# Designing a minibinder against a gamma-glutamylcyclotransferase family protein

The target is a gamma-glutamylcyclotransferase family protein from Desulfolutivibrio sulfodismutans.

Target sequence: MTGDGEAPTLIFVYGTLRRGFCNHHLVRRAGFLGRGETVERLVMHVAGQIPFVHAAEAAYPIVGEVYAVDAATLAALDRLEDHPHWYVRTLATIRMEDGRDLAAQIYLCRRPEGRRAPGGDYAGLPGIL

Starting binder sequence: MIKRISEEQAEKIAEELALFLESDSDEIMLPIRLLDENGEPIDRPAYYAIRKVGDGFEIEQIA

Predicted structure:
């Protein structure tokens, strides 16, 4: 059996990395596993076009997409998110649209920034293109 | 006003811009940790949008 030397990391993206948003190029070549939402209830704040998801309030599920990323892609994502200094990658359970539950890493901000979003779907928020 | 960055942030910018320039995307939103007056990194990064516009680029601090 041929095996890759490293298992990919599952990453849940909920903002600018999602399909159709400006930073998506970083995961374009990664394995797309599907859309889903966090089982945990979290809160999203937005400053300008930048979403910040935080565990300080159990408000709603966060909607997003799960990608299987290799080490090089993970390094690029950590650079973008300034992990672990600004955003911290945290394991979360993602309820996929196809009914599976997957464990995936999510970038959480330590402090909310900006206006509180009424729901957890970045793509549906007022002022987000 | 002059903004100061560390060598680490300069390398981050170079690598993220290289990925952006190879892509079909018209915009990247990139957090950059600036240095304070004592040369220490500021915890909250400044967010910059970099956009392809015509045959050039625009850079705007957005957060």

All structures and outcomes here are predictions from a structural model, and none has been verified by experiment.

## Design 1: L19Y/D43G

Problem: What follows from L19Y in the starting binder's helix and D43G in a loop?

Solution: The modelled interaction gets weaker. Originally, Leu19 rests against the target's Leu26 and Asp43 hydrogen-bonds to its His85. The mutant cannot be placed reliably, so its contacts offer no explanation. The starting binder remains the working design.

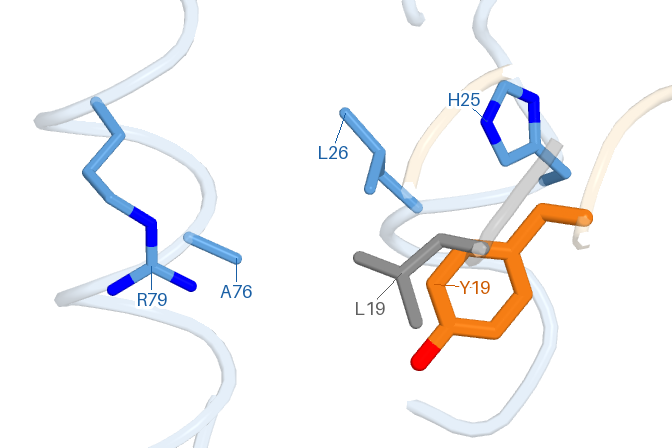
L19Y near target His25, Leu26, Ala76 and Arg79, with the old side chain gray, the new one orange and target residues blue. Only one of the repeated predictions is pictured each time, with dashes for its possible hydrogen bonds; the discussion ignores those that don't recur across predictions.

## Design 2: L30A/D43F

Problem: How does the binder fare with L30A in its first strand and D43F in the loop?

Solution: It is predicted to bind more weakly, and both mutations are dropped. Leu30 only grazes the target's Leu80, while phenylalanine lacks the polar group Asp43 offers the target's His85. The binding position is again uncertain, leaving the cause unresolved.

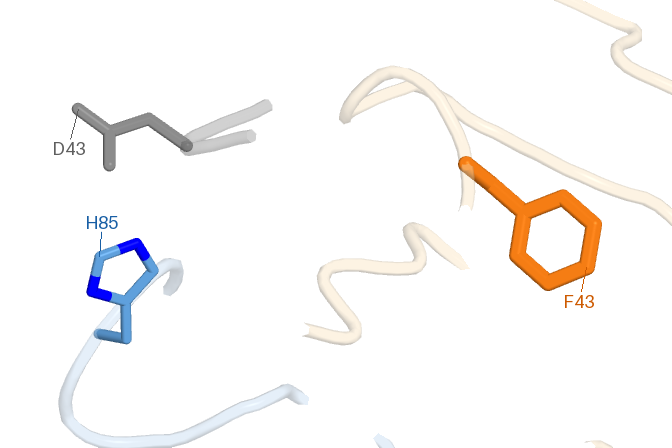
D43F beside target His85, with the variant overlaid on the earlier design's pose.

## Design 3: D43E

Problem: What if D43E lengthens this acidic loop residue?

Solution: The modelled interface is about as good as before, so Asp43 stays. Glu43 trades the hydrogen bond to target His85 for contact with Trp86 and a salt bridge to Arg111. Binder Arg33 also loses its hydrogen bond to His85, and the gains and losses may cancel.

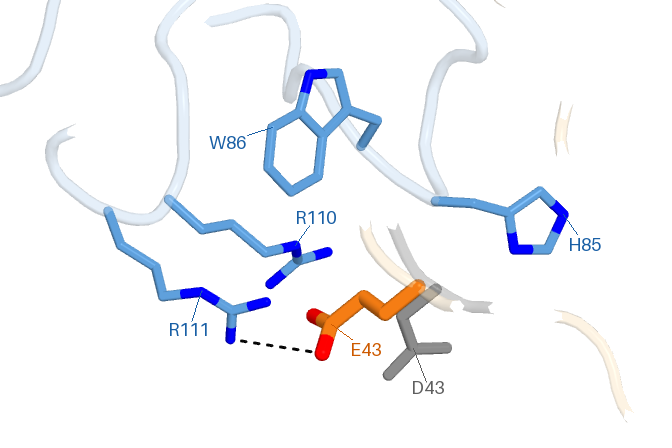
D43E with target His85, Trp86, Arg110 and Arg111.

## Design 4: E16F

Problem: What does E16F do in the binder's helix?

Solution: The modelled interaction gets much stronger, and this becomes the working design. Glu16 forms a salt bridge with the target's Arg79, whereas Phe16 nestles among Leu26, Ala76, Arg79 and Leu80. Covering this largely nonpolar patch apparently outweighs losing both the salt bridge and binder Asp43's hydrogen bond to target His85.

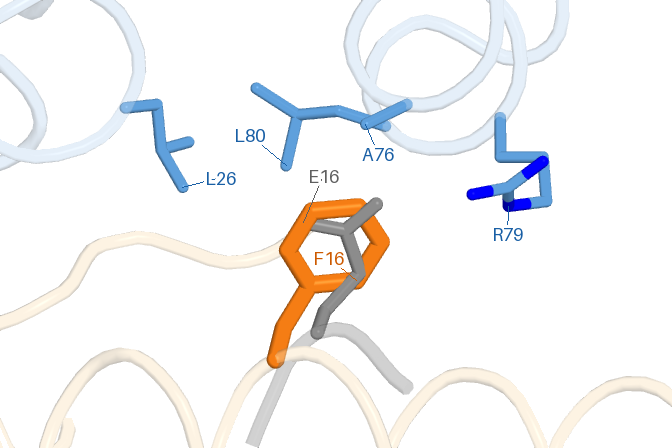
E16F among target Leu26, Ala76, Arg79 and Leu80.

## Design 5: F16Y/R51P

Problem: What is the effect of F16Y in the helix with R51P in the second strand?

Solution: The modelled interface deteriorates sharply, so neither is kept. Tyr16 still touches the target's Leu26 and Leu80, but swaps packing against Ala76 and Arg79 for a hydrogen bond to Ala76's backbone. Pro51 loses Arg51's faint contact with target Gln49. The hydroxyl may suit the patch poorly, or proline, lacking a backbone NH, may disturb the strand.

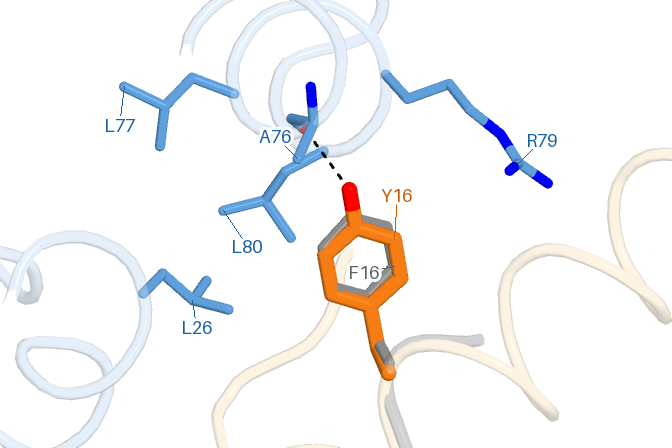
F16Y with target Leu26, Ala76, Leu77, Arg79 and Leu80.

## Design 6: I28L/P31N

Problem: How do I28L and P31N, both in the first strand, affect the binder?

Solution: It is predicted to bind more tightly, and both join the working design. Pro31 simply lies against the target's Leu80, while Asn31 hydrogen-bonds to its backbone. Leu28 gives up Ile28's contact with target His25 and just brushes Asn23. Binder Ser25 and Tyr47 gain hydrogen bonds to the target's Cys22 backbone and Tyr87, respectively. These polar contacts may help, but neither mutation can be credited alone.

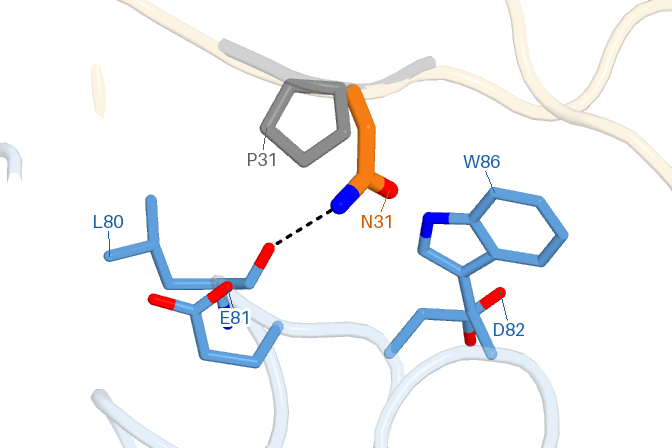
P31N with target Leu80, Glu81, Asp82 and Trp86.

## Design 7: L19F

Problem: Does L19F in the helix make a difference?

Solution: Predicted binding hardly changes, and Leu19 is retained. Both side chains lean on the target's Leu26, so the larger ring finds no extra partner. Elsewhere, binder Tyr47 loses contact with target Phe52.

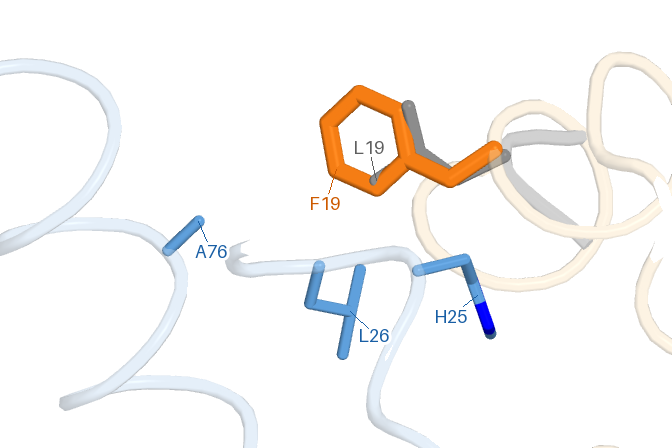
L19F near target His25, Leu26 and Ala76.

## Design 8: E27K/N31R

Problem: What happens when E27K and N31R add positive charge to the first strand?

Solution: The modelled interaction gets much weaker, and the pair is discarded. Lys27 touches target Cys22 as Glu27 does. Arg31 keeps the bond to the target's Leu80 backbone and adds a salt bridge to Glu81, a hydrogen bond to Tyr87 and packing against Trp86. However, the binder's Arg33 loses its salt bridge to Asp82, and its Tyr47 the bond to Tyr87. The bulky arginine may displace its neighbours, though Lys27 could also contribute.

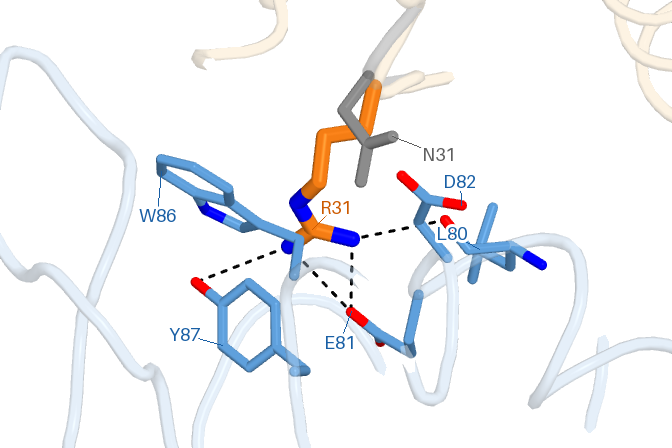
N31R with target Leu80, Glu81, Asp82, Trp86 and Tyr87.

## Design 9: E15R/L19R

Problem: How does the helix respond to E15R/L19R?

Solution: The binder is predicted to bind far more weakly, so the working design stands. Glu15's salt bridge with target Arg79 gives way to two positive charges close together, a likely source of repulsion. Arg19 still reaches target Leu26, but brings a charge to a nonpolar contact.

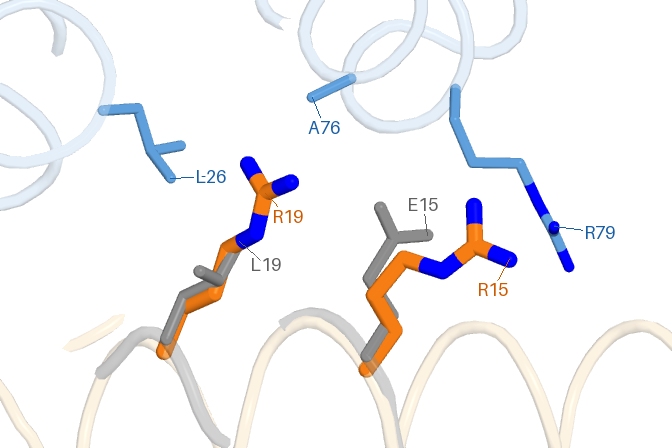
E15R and L19R near target Leu26, Ala76 and Arg79.

## Design 10: E27Q/L28K

Problem: What comes of the adjacent strand mutations E27Q and L28K?

Solution: The modelled interface deteriorates severely, and neither carries forward. In the working design, Glu27 meets the target's Cys22 and Leu28 skims its Asn23. The pair removes a negative charge and adds a positive one, but without a dependable model of the complex, the reason for the decline stays open.

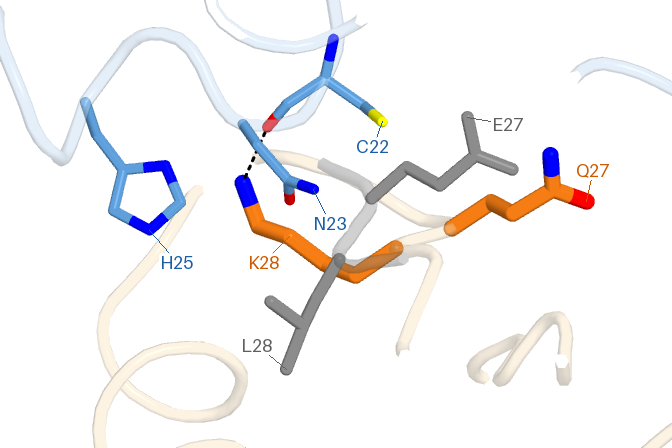
E27Q and L28K near target Cys22, Asn23 and His25.

## Design 11: K12R/Y47A

Problem: What results from K12R in the helix and Y47A in the second strand?

Solution: Predicted binding becomes far weaker, and both are set aside. Arg12 preserves Lys12's hydrogen bonds to the backbone of target Arg79 and Leu80, though its packing shifts from Leu80 to Asp82. Ala47 still touches target Ile50, but loses Tyr47's contact with Phe52 and hydrogen bonds to Trp86 and Tyr87. Removing the ring and hydroxyl is the likelier cause, although it is not tested alone.

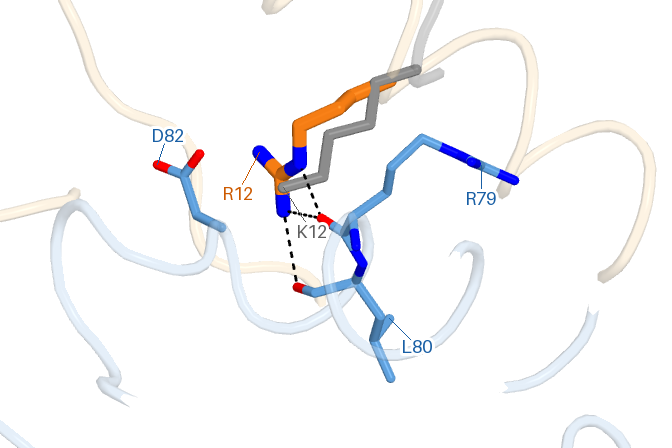
K12R with target Arg79, Leu80 and Asp82.

## Design 12: L28V/V53K

Problem: What do L28V in the first strand and V53K in the second achieve?

Solution: The modelled interaction stays at about the same strength, so the working design is unchanged. Val28 settles against target His25 in place of Leu28's light touch on Asn23. Neither Val53 nor Lys53 makes lasting contact with the target. Position 28 seems to accept more than one aliphatic shape.

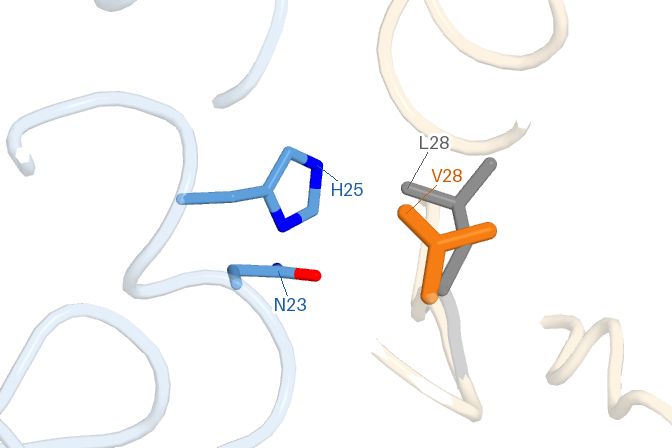
L28V beside target Asn23 and His25.

## Design 13: K12L/A63Q

Problem: How does the binder fare with K12L in the helix and A63Q at the C-terminus?

Solution: It is predicted to bind much more weakly, and the pair is dropped. Leu12 lies against target Arg79, but cannot reproduce Lys12's hydrogen bonds to the Arg79 and Leu80 backbone. Gln63 contacts target Ala47 and Ile50, where Ala63 scarcely reaches Ala47. The lost bonds may be responsible, as may a polar amide on a nonpolar surface.

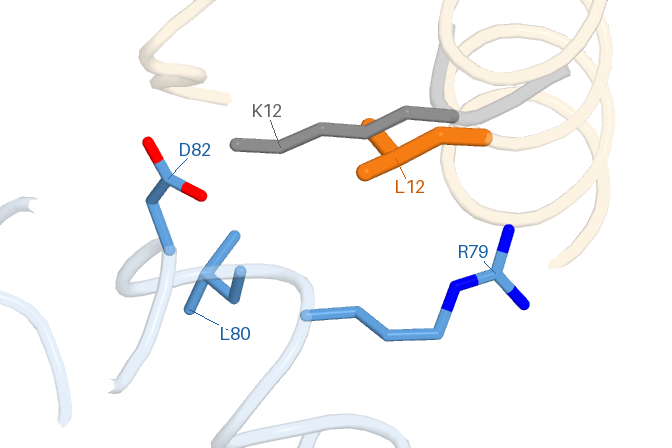
K12L with target Arg79, Leu80 and Asp82.

## Design 14: E27F/R44H

Problem: What is the effect of E27F in the first strand with R44H in the loop?

Solution: The modelled interface deteriorates, so neither is adopted. Phe27 keeps the contact with target Cys22. His44 stays against target Trp86 and touches Glu113, but replaces Arg44's salt bridge to Glu113 with a hydrogen bond. Binder Tyr47 also loses its contacts with target Phe52 and Tyr87. The missing charge pair is one plausible contributor.

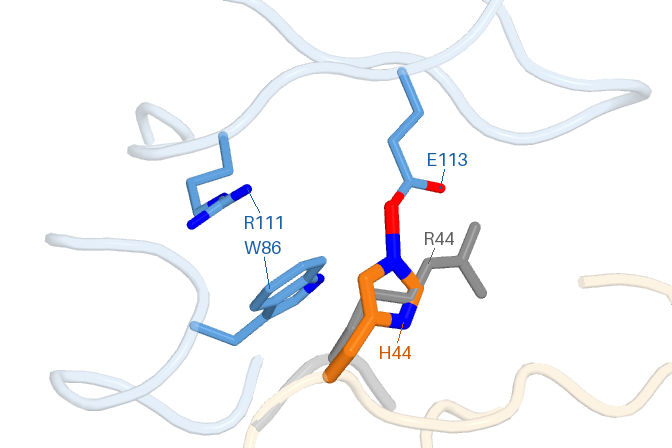
R44H with target Trp86, Arg111 and Glu113.

## Design 15: F16L

Problem: What happens when F16L puts a smaller side chain in the helix?

Solution: The modelled interaction is essentially unchanged, and Phe16 stays. Of phenylalanine's four target partners, Leu16 keeps only Leu80, while binder Lys12 and Glu15 gain packing against target Arg79, perhaps compensating. Nonpolar character appears to matter more here than an aromatic ring.

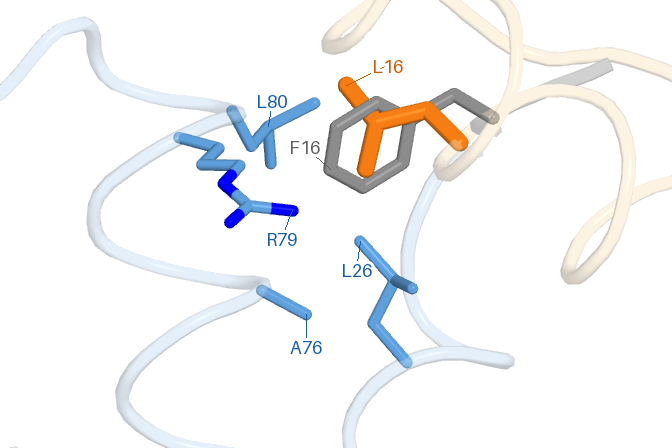
F16L among target Leu26, Ala76, Arg79 and Leu80.

## Design 16: F20L/A63L

Problem: What follows from F20L in the helix and A63L at the C-terminus?

Solution: The modelled interface improves, and both enter the working design. Leu20, like Phe20, only grazes target His25. Leu63 extends alanine's slight contact with target Ala47 into packing across Ala47, Ile50 and Phe52, although binder Ile62 lets go of Ile50. Covering this hydrophobic surface probably helps, but the two mutations are not separated.

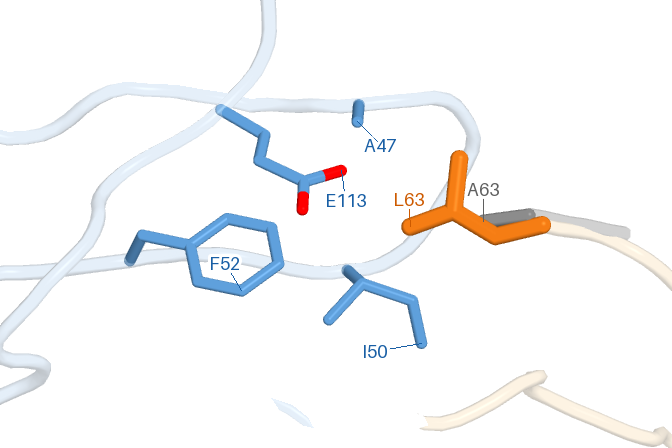
A63L with target Ala47, Ile50, Phe52 and Glu113.

## What the target wants from a binder

Design 16 is the best overall. It carries E16F/F20L/I28L/P31N/A63L and is predicted to bind far more tightly than the starting binder, with a confidently modelled interface.

Final binder sequence: MIKRISEEQAEKIAEFLALLLESDSDELMLNIRLLDENGEPIDRPAYYAIRKVGDGFEIEQIL

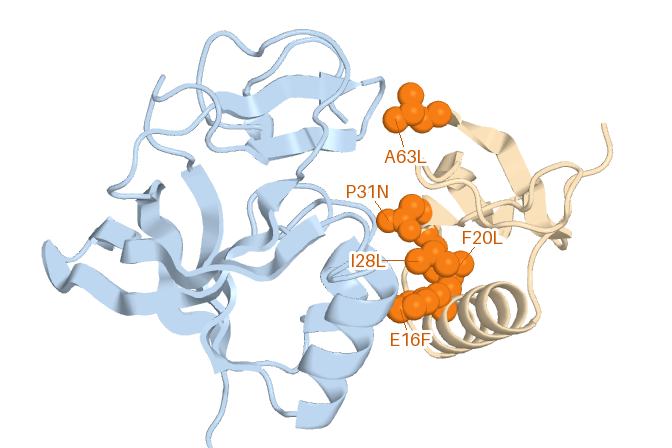
The final complex, with the target pale blue, the binder pale orange and side chains that differ from the start as orange spheres.

The predictions favor covering two hydrophobic patches. The target's Leu26, Ala76 and Leu80 call for phenylalanine or leucine at binder position 16, the clearest single lesson, supported by either residue at 19. Its Ala47, Ile50 and Phe52 suit leucine at 63 alongside binder Tyr47, whose hydroxyl also bonds to target Trp86.

Around these patches, the favored design has binder Lys12 and Asn31 donating hydrogen bonds to the target backbone at Arg79 and Leu80. Binder Glu15, Arg33 and Arg44 pair with the opposite charges of target Arg79, Asp82 and Glu113, respectively. Binder Met29 bonds through its backbone to target Asn23, beside an aliphatic residue at 28.

The predictions argue against positive charge facing target Arg79 or along binder positions 27, 28 and 31, proline in the second strand, and removing the polar groups of Lys12, Arg44 or Tyr47. These warnings come from paired mutations, so each is tentative. Extra contacts alone do not ensure a better modelled interface.